# Designing a helical minibinder against a Parcubacteria methyltransferase

The target was a methyltransferase from the Parcubacteria group, possibly a single domain of the full protein. Its site combined a hydrophobic, largely aromatic surface with a neighbouring edge rich in glutamates. All structures and outcomes here came from computational prediction, not measurement, and real binding may differ.

Target sequence: MTIIPYQDYLDGTAKVLQESQTETERYEVEVLGREFIVNPGVFSPKYFEDTAFFAAEVPKLVKPKDDFLEIGSGTGIVLVHTALSGVNKGIGIDISHGAYLNTLANIRKHGLQKKVTVRHGDLYDPLSADEKFDVIFWNTPFGFVDRYNLTVFEKAVFDPGYQATERYIIQGRNHLKPYGRLLIGFSTTLGRFDLLQKFLQQSDFTVRLAAKTASMETHPVFFELFEATPLT

Starting binder, 78 residues: SEEEREKAQEELREAFREFLQAMRKLQRARARRSRARRSGADPEVREEAAERVEESREEYQKAWRAFLQAMLRLKQAQ

Co-folded model of the target and the binder:
């Protein structure tokens, strides 16, 4: 039984959405008082309603002299808000070519071309080994399955075995400057926090809860921002 | 159980499909509102477009919450 790589599935899903929306135009949304371009048909977890939460909270953890990296930049809303709050430089990376183009459009819309770039690729693959950051952020695909024989639908929303999440943590350590940190968007309600903690411990990180929100008041699903700091 | 897990997976597939549908409706409504504003359409046309966006956004939020609940049920069945 062959598992379809997560990258290929997301690209295929985005293409289907784009094809089915040929008569629609791009539009703008307002997030925290700023307008952003959204390309219809580009599927990205960053369209979901938790984006405003991360766009508000991630900038609080980034200083004006920091080099900032966002994995899975999506439309670029979190990247742009963080950069406008103040960074030395920012880089976004997205595995979806459509999301990469959407992030690029929003970098340009907000006049950030001198400080912020975006690259197309899988996690850290577009980086050279000597590119290091003070802060790295990813709002992870926190759905867990323990098998790799997934339907096409299921692969759009889950990280099989948390393999991508594990790579984020392990390879992320190699891209941190001294005193750098990983930021992790997660849901302890929906995801396997025990596995996330295990990967962090195995890579010599400590972790704290930096911020938390809920999706609804009754029977809430929680979203969290965790800050992982390397042990010295 | 396996039966509970299979039911939760099917519910998640349906909820995701409905969420994508609601997302597309919202995208189309937002695009129509943008066109009405750019064209300088009559106030009545602009207001109708705005109402359609609000209705579509409410549908989108409901579908999103249903999708989150389906994800939660799948986790509980694992």
């Amino acid at each position: 039984m062959t598992i379809i790589p997560y990258q290929d599935y997301l690209d295929g899903t985005a293409k289907v959405l784009q094809e089915s929306q040929t008569e629609t135009e791009r539009y703008e949304v307002e997030v925290l008082g700023r307008e952003f371009i959204v390309n219809p048909g580009v599927f990205s977890p960053k369209y979901f309603e938790d984006t405003a939460f991360f766009a508000a909270e991630v900038p609080k953890l980034v200083k004006p002299k920091d080099d900032f990296l966002e994995i899975g930049s999506g439309t670029g809303i979190v990247l742009v808000h963080t950069a406008l709050s103040g960074v030395n430089k920012g880089i976004g990376i997205d595995i979806s070519h459509g999301a990469y183009l959407n992030t690029l459009a929003n970098i340009r819309k907000h006049g950030l071309q001198k400080k912020v770039t975006v690259r197309h690729g899988d996690l850290y693959d577009p980086l050279s080994a000597d590119e290091k950051f003070d802060v790295i952020f990813w709002n992870t695909p926190f759905g867990f399955v323990d098998r790799y024989n997934l339907t096409v639908f299921e692969k759009a929303v889950f990280d099989p075995g948390y393999q991508a999440t594990e790579r984020y943590i392990i390879q992320g350590r190699n891209h941190l400057k001294p005193y750098g940190r990983l930021l992790i968007g997660f849901s302890t309600t929906l995801g396997r926090f025990d596995l996330l903690q295990k990967f962090l411990q195995q890579s010599d990180f400590t972790v704290r809860l930096a911020a938390k929100t809920a999706s609804m008041e009754t029977h809430p699903v929680f979203f969290e921002l965790f800050e992982a700091t390397p042990l010295t | 159980s396996e039966e509970e897990r299979e039911k939760a997976q099917e519910e998640l597939r349906e909820a995701f499909r409905e969420f994508l549908q609601a997302m597309r409706k919202l995208q189309r409504a937002r695009a129509r509102r943008s066109r009405a504003r750019r064209s300088g359409a009559d106030p009545e046309v602009r207001e109708e477009a705005a109402e359609r966006v609000e209705e579509s956004r409410e549908e989108y939020q409901k579908a999103w919450r249903a999708f989150l609940q389906a994800m939660l049920r799948l986790k509980q069945a694992q």

The binder met the site with two helices. In the first, F16 and F19 lay against target F153 and F48, while Q27 and R30 rested on target Y27. In the second, F67, L68 and M71 covered target V157, F158, L190, V221 and F223, and K75 hydrogen-bonded to a target loop.

## 1. E10R

When E10R was put into the binder, predicted affinity held about level. Neither side chain made a lasting contact with the target from this first-helix position, which probably explains why reversing the charge mattered so little. The starting design stayed.

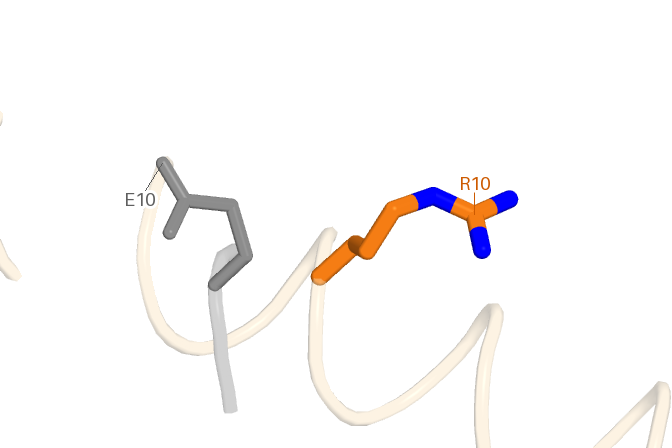
Binder change E10R, with no target residue near enough to draw; close-ups show the old side chain in gray, the new one in orange and target residues in blue. Here and below, any dashes link polar atoms that lie close in one sampled model; the text counts only contacts that most of the models share.

## 2. F19S

Under F19S, the modelled interaction was strongly disfavoured. The binder's phenylalanine had rested against target F48, and with serine the binder could not be placed reliably. A small polar side chain presumably could not replace that aromatic contact. F19 stayed.

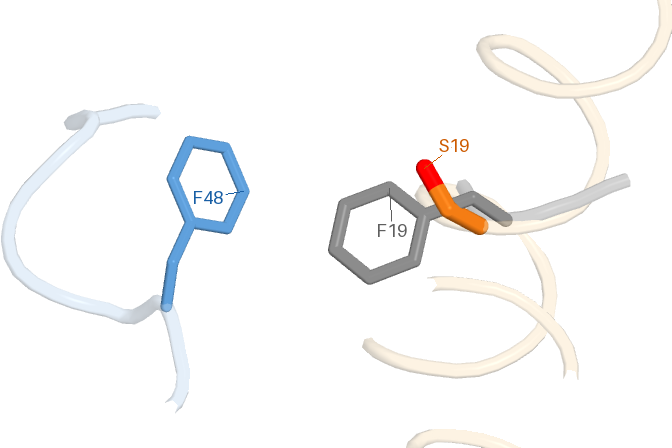
Binder change F19S, laid onto the earlier pose, beside target F48.

## 3. L68W

For L68W, predicted binding showed a large loss against the best design so far. The leucine, on the second helix, had fitted against target V221 and F223, and the variant had no dependable pose. Tryptophan is also hydrophobic, so its bulk was the likelier problem. L68 stayed.

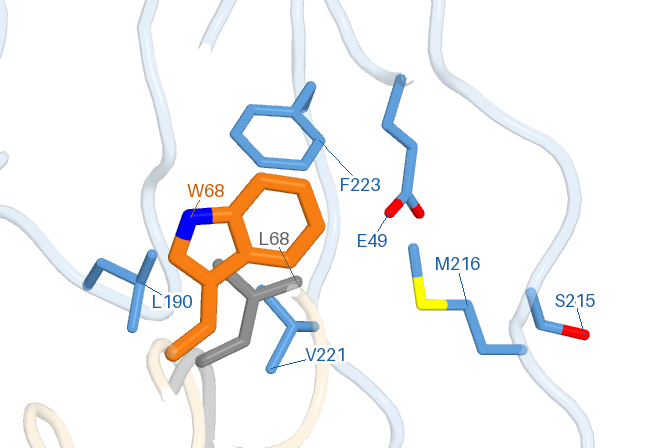
Binder change L68W among target E49, L190, S215, M216, V221 and F223.

## 4. L20I

Against the best design so far, L20I ranked about equally for predicted binding. The first-helix leucine had touched target L17, whereas isoleucine reached target F153. Trading one hydrophobic partner for another apparently came out even, and the change was not kept.

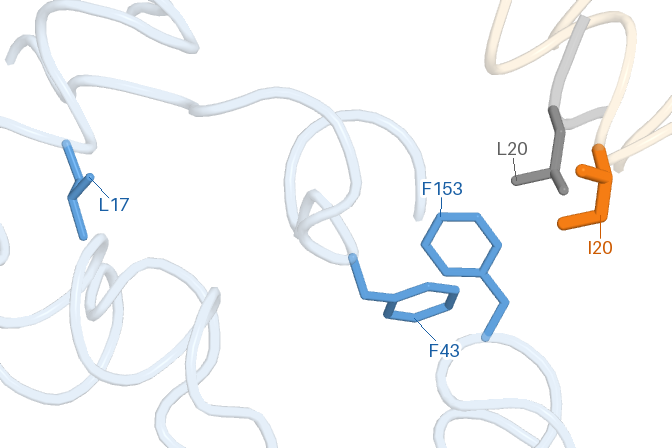
Binder change L20I near target L17, F43 and F153.

## 5. F19D

With F19D in the binder, predicted affinity fell sharply. As with serine, the ring that met target F48 was gone and no reliable pose emerged. Burying a charge is costly, but the neutral replacement had also failed, so losing the large hydrophobic group was the simpler explanation. F19 again stayed.

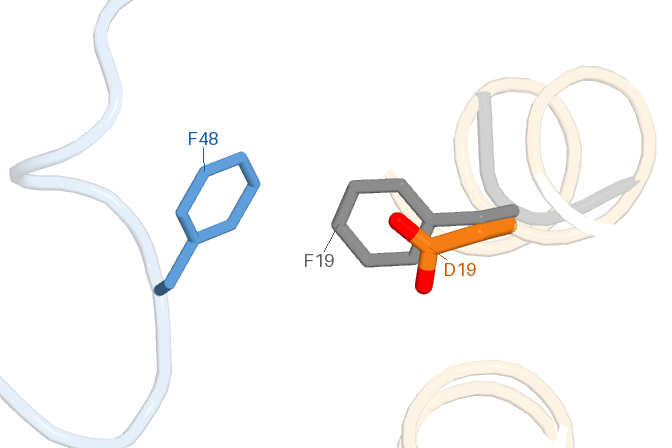
Binder change F19D, laid onto the earlier pose, beside target F48.

## 6. A31E

Under A31E, the predicted interaction was disfavoured. The first-helix alanine had only grazed target E25 and Y27, and glutamate reached far enough to lie against Y27. Binder R35 also gained a salt bridge to target E25, and binder Y60 met target F48. These gains did not explain the loss, though placing a negative charge near target E25 may have outweighed them. The change was dropped.

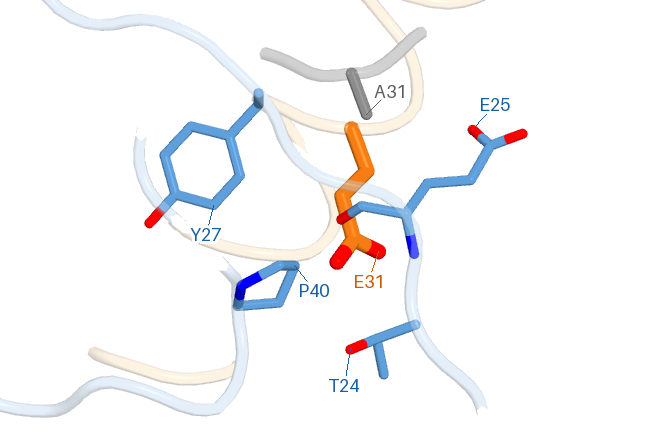
Binder change A31E near target T24, E25, Y27 and P40.

## 7. L72K

For L72K, the computed result was a large loss in binding. This second-helix leucine had made only slight contact with target T189 and L190, yet the lysine variant had no trustworthy placement. So light a contact hardly accounted for the result; possibly a charge was unwelcome beside the hydrophobic surface. L72 stayed.

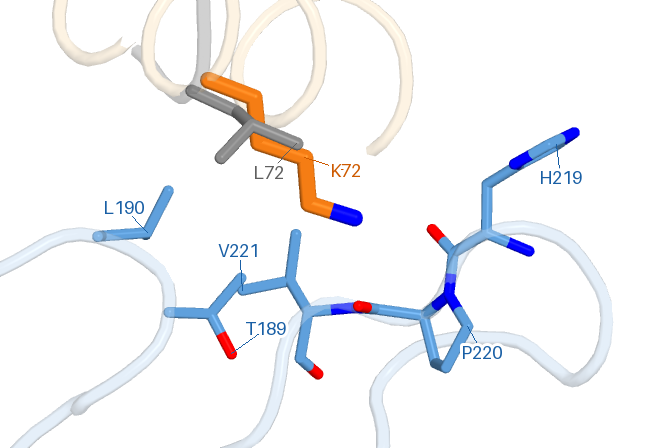
Binder change L72K, laid onto the earlier pose, near target T189, L190, H219, P220 and V221.

## 8. K75L

K75L ranked below the best design so far for predicted binding. Near the end of the second helix, lysine had leaned on target L190 and hydrogen-bonded to the backbone of target T188, T189 and G191. Leucine preserved the L190 contact but had no amino group to offer the loop. A new salt bridge from binder R65 to target E49, and a contact from binder L68 to target L190, evidently did not compensate. K75 stayed.

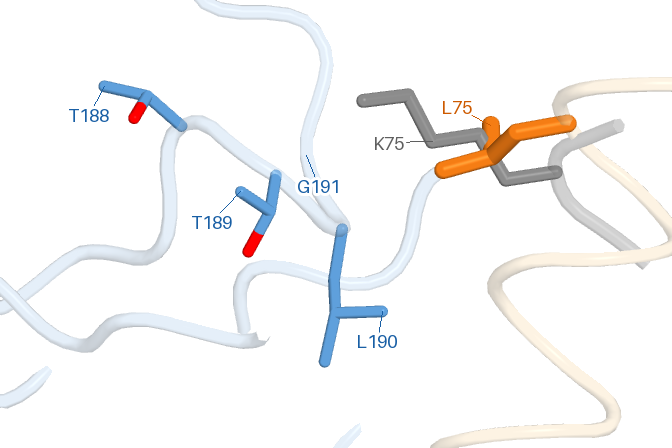
Binder change K75L beside target T188, T189, L190 and G191.

## 9. A31R

When A31R went into the binder, predicted affinity rose. Arginine lay along target E25 and Y27, which alanine had scarcely reached. Given the loss with glutamate, a positive charge seemed to suit this acidic edge. The binder's pose also shifted, so the gain may not have been entirely local. A31R was carried forward.

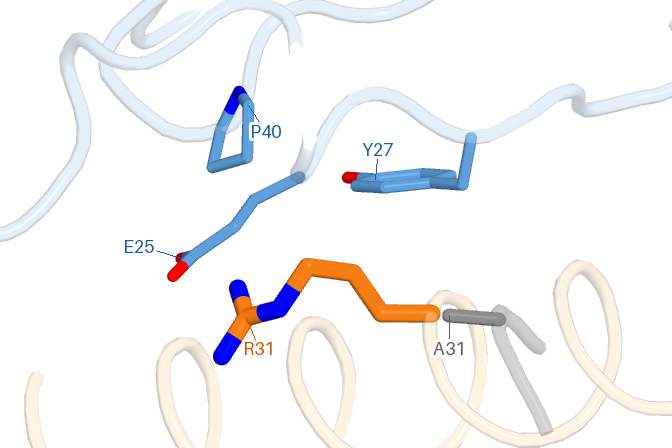
Binder change A31R near target E25, Y27 and P40.

## 10. Y60K

Under Y60K, the modelled interaction was heavily disfavoured. In the shifted pose, this second-helix tyrosine had sat against target F48, and with lysine no convincing pose was found. A flexible, charged chain was probably a poor substitute for a flat ring there. Y60 stayed.

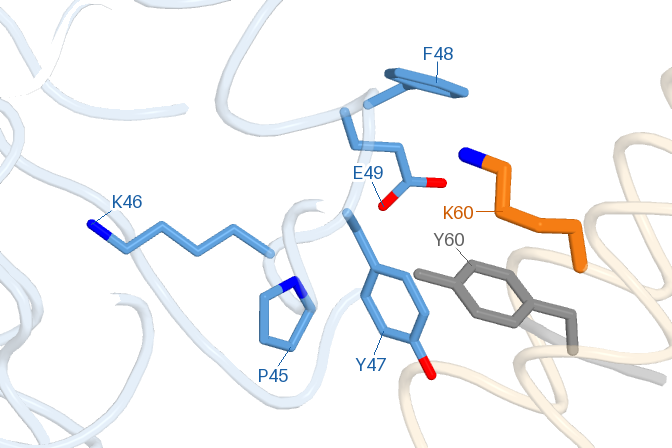
Binder change Y60K near target P45, K46, Y47, F48 and E49.

## 11. F16Y

For F16Y, predicted binding fell far short of the best design so far. The first-helix phenylalanine had by then been only brushing target Y9 and T13, yet adding a hydroxyl left the binder without a reliable pose. The contacts did not explain this, although the hydroxyl may have lacked room or a hydrogen-bond partner. F16 stayed.

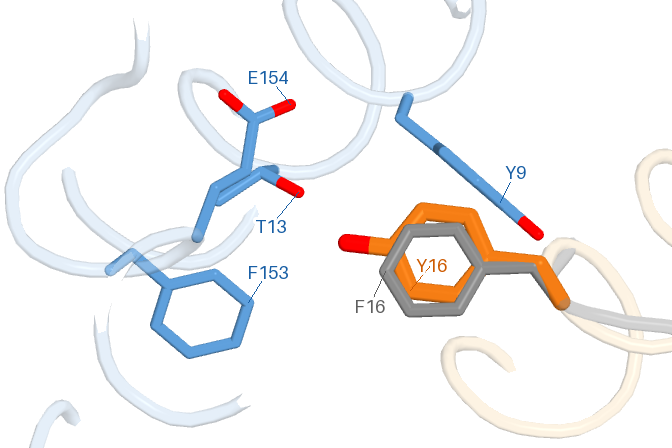
Binder change F16Y, laid onto the earlier pose, near target Y9, T13, F153 and E154.

## 12. R24L

R24L ranked above the best design so far for predicted binding. The first-helix arginine had contacted target V16 and formed a salt bridge with target E19. Leucine gave up the bridge and settled against target E19, S20 and F43. Covering the F43 ring was plausibly worth more than an ion pair that had to compete with water. R24L was carried forward alongside A31R.

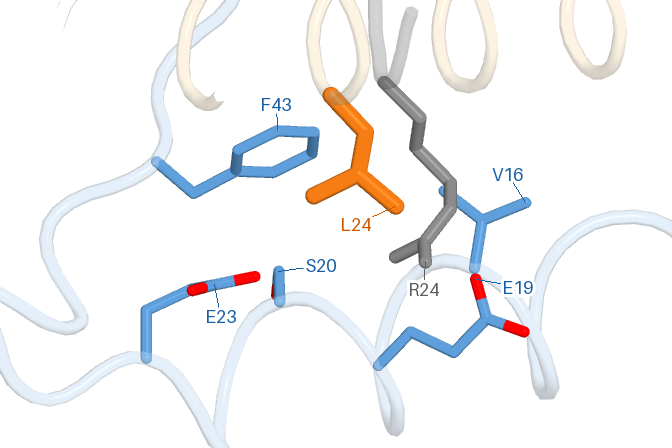
Binder change R24L among target V16, E19, S20, E23 and F43.

## 13. R17G

Putting R17G into the binder lowered predicted affinity greatly. Arginine had lain over target G12, while glycine only skimmed target T13. Binder L20 and L24 lost their respective contacts with target V16 and E19, and binder R31 lost its salt bridge to target E23. Glycine tends to destabilize helices, so these scattered losses may have reflected a loosened first helix. R17 stayed.

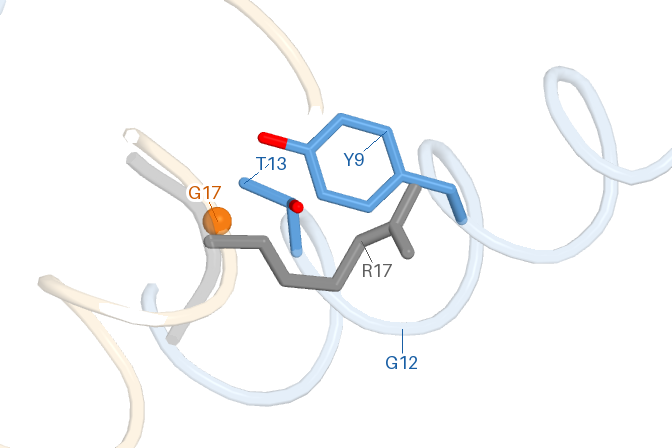
Binder change R17G near target Y9, G12 and T13.

## 14. L20A

Under L20A, the predicted interaction was favoured. Leucine had been touching target T13, V16 and F43; alanine kept T13 and V16 and exchanged F43 for F153. Elsewhere, binder F16 reached target F158, binder F19 reached target F153, and binder R28 met target E19. The smaller side chain probably let the helix settle closer, which the equally large isoleucine, tried in the earlier pose, would not have allowed. L20A was carried forward.

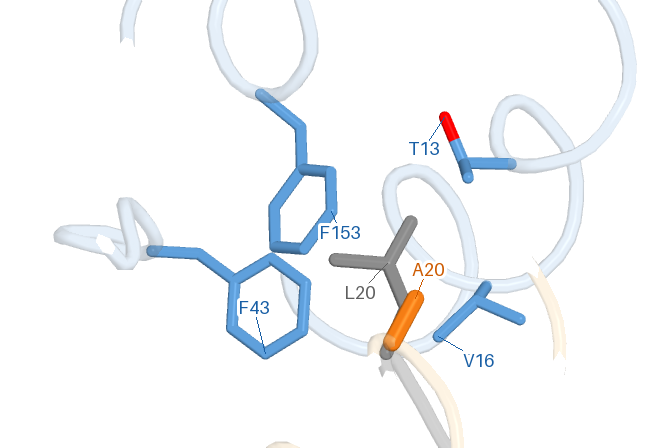
Binder change L20A among target T13, V16, F43 and F153.

## 15. Q9E

For Q9E, the computed result was near parity with the best design so far. Early in the first helix, glutamine had grazed target P5 and Y9, and glutamate grazed target I4 instead. Binder L12 lost its contact with target Y9 at little apparent cost. The position seemed peripheral, and the change was not kept.

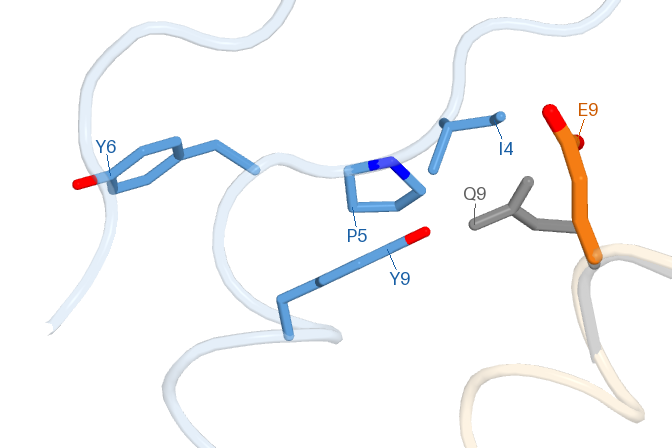
Binder change Q9E near target I4, P5, Y6 and Y9.

## 16. R31F

R31F ranked far below the best design so far for predicted binding. Arginine had lain along target E23, E25 and Y27, with a salt bridge to E23 and a hydrogen bond to the E25 backbone. Phenylalanine still touched both glutamates but could make neither bond, suggesting that this position needed more than bulk.

The far end of the helix changed too. Binder L12 moved from target Y9 to F158, binder F16 and A20 lost target T13, and binder R13 came close to the like-charged target R147. R31 stayed.

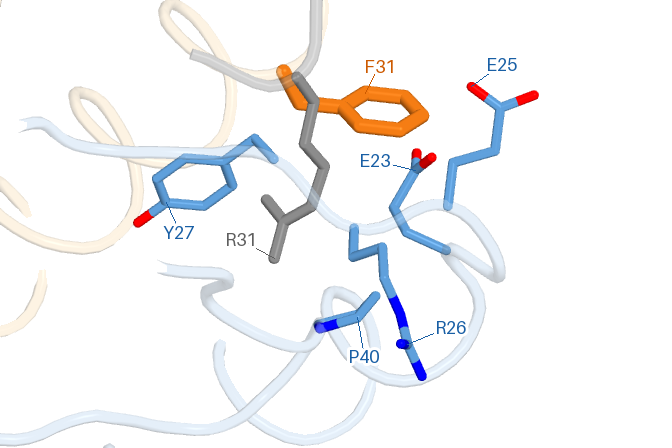
Binder change R31F near target E23, E25, R26, Y27 and P40.

## 17. E10R

When E10R was put into this later background, predicted affinity again held about level. Neither side chain engaged the target consistently, and the loss of binder R28's contact with target E19 made little apparent difference. The change was not kept.

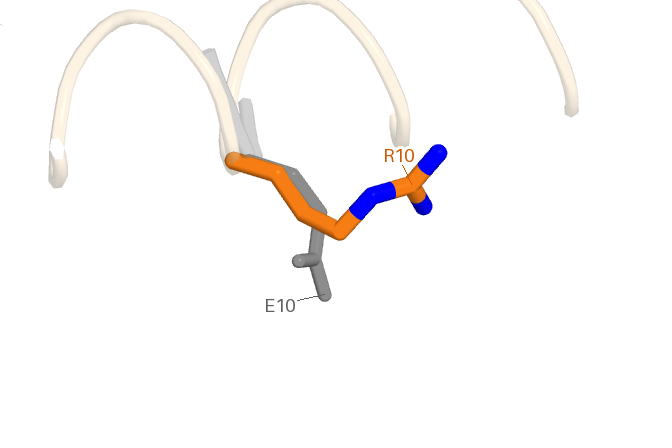
Binder change E10R, with no target residue near enough to draw.

## The final design

The best design overall carried A31R, R24L and L20A. Its predicted binding ranked far above that of the start, and its interface was modelled with confidence.

Final sequence: SEEEREKAQEELREAFREFAQAMLKLQRARRRRSRARRSGADPEVREEAAERVEESREEYQKAWRAFLQAMLRLKQAQ

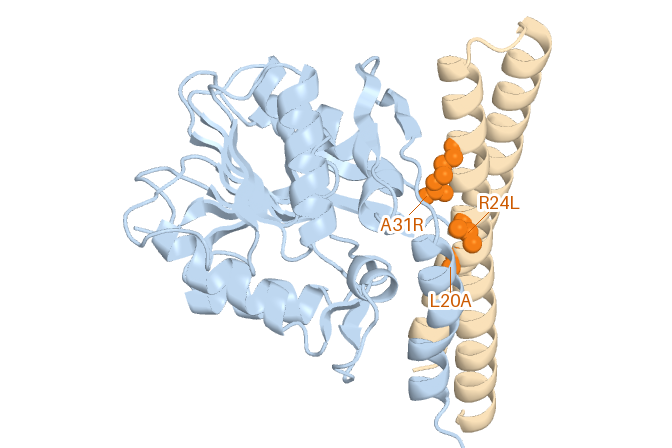
The final complex, with the target in pale blue, the binder in pale orange and the side chains that differ from the start as orange spheres.

## What this target wants from a binder

The predictions favoured a hydrophobic centre with carefully matched side-chain sizes. On the binder's first helix, that meant phenylalanines at 16 and 19 against target F153, a small alanine at 20, and leucine at 24 against target F43. On the second, L68 fitted target L190, V221 and F223. Binder M23, F67 and M71 extended this surface, though they were never varied.

At the edges, the predictions favoured positive side chains with specific partners: binder R31 at target E23 and E25, and binder K75 at the backbone of target T188, T189 and G191. Binder R28, R35, R37 and R38 also formed modelled salt bridges with target glutamates, but were untested.

The binder changes to avoid, on these predictions, were serine or aspartate at 19, tyrosine at 16, tryptophan at 68, lysine at 60 or 72, glycine at 17, glutamate or phenylalanine at 31, and leucine at 75. Positions 9 and 10 tolerated the charge changes tried, without predicted benefit.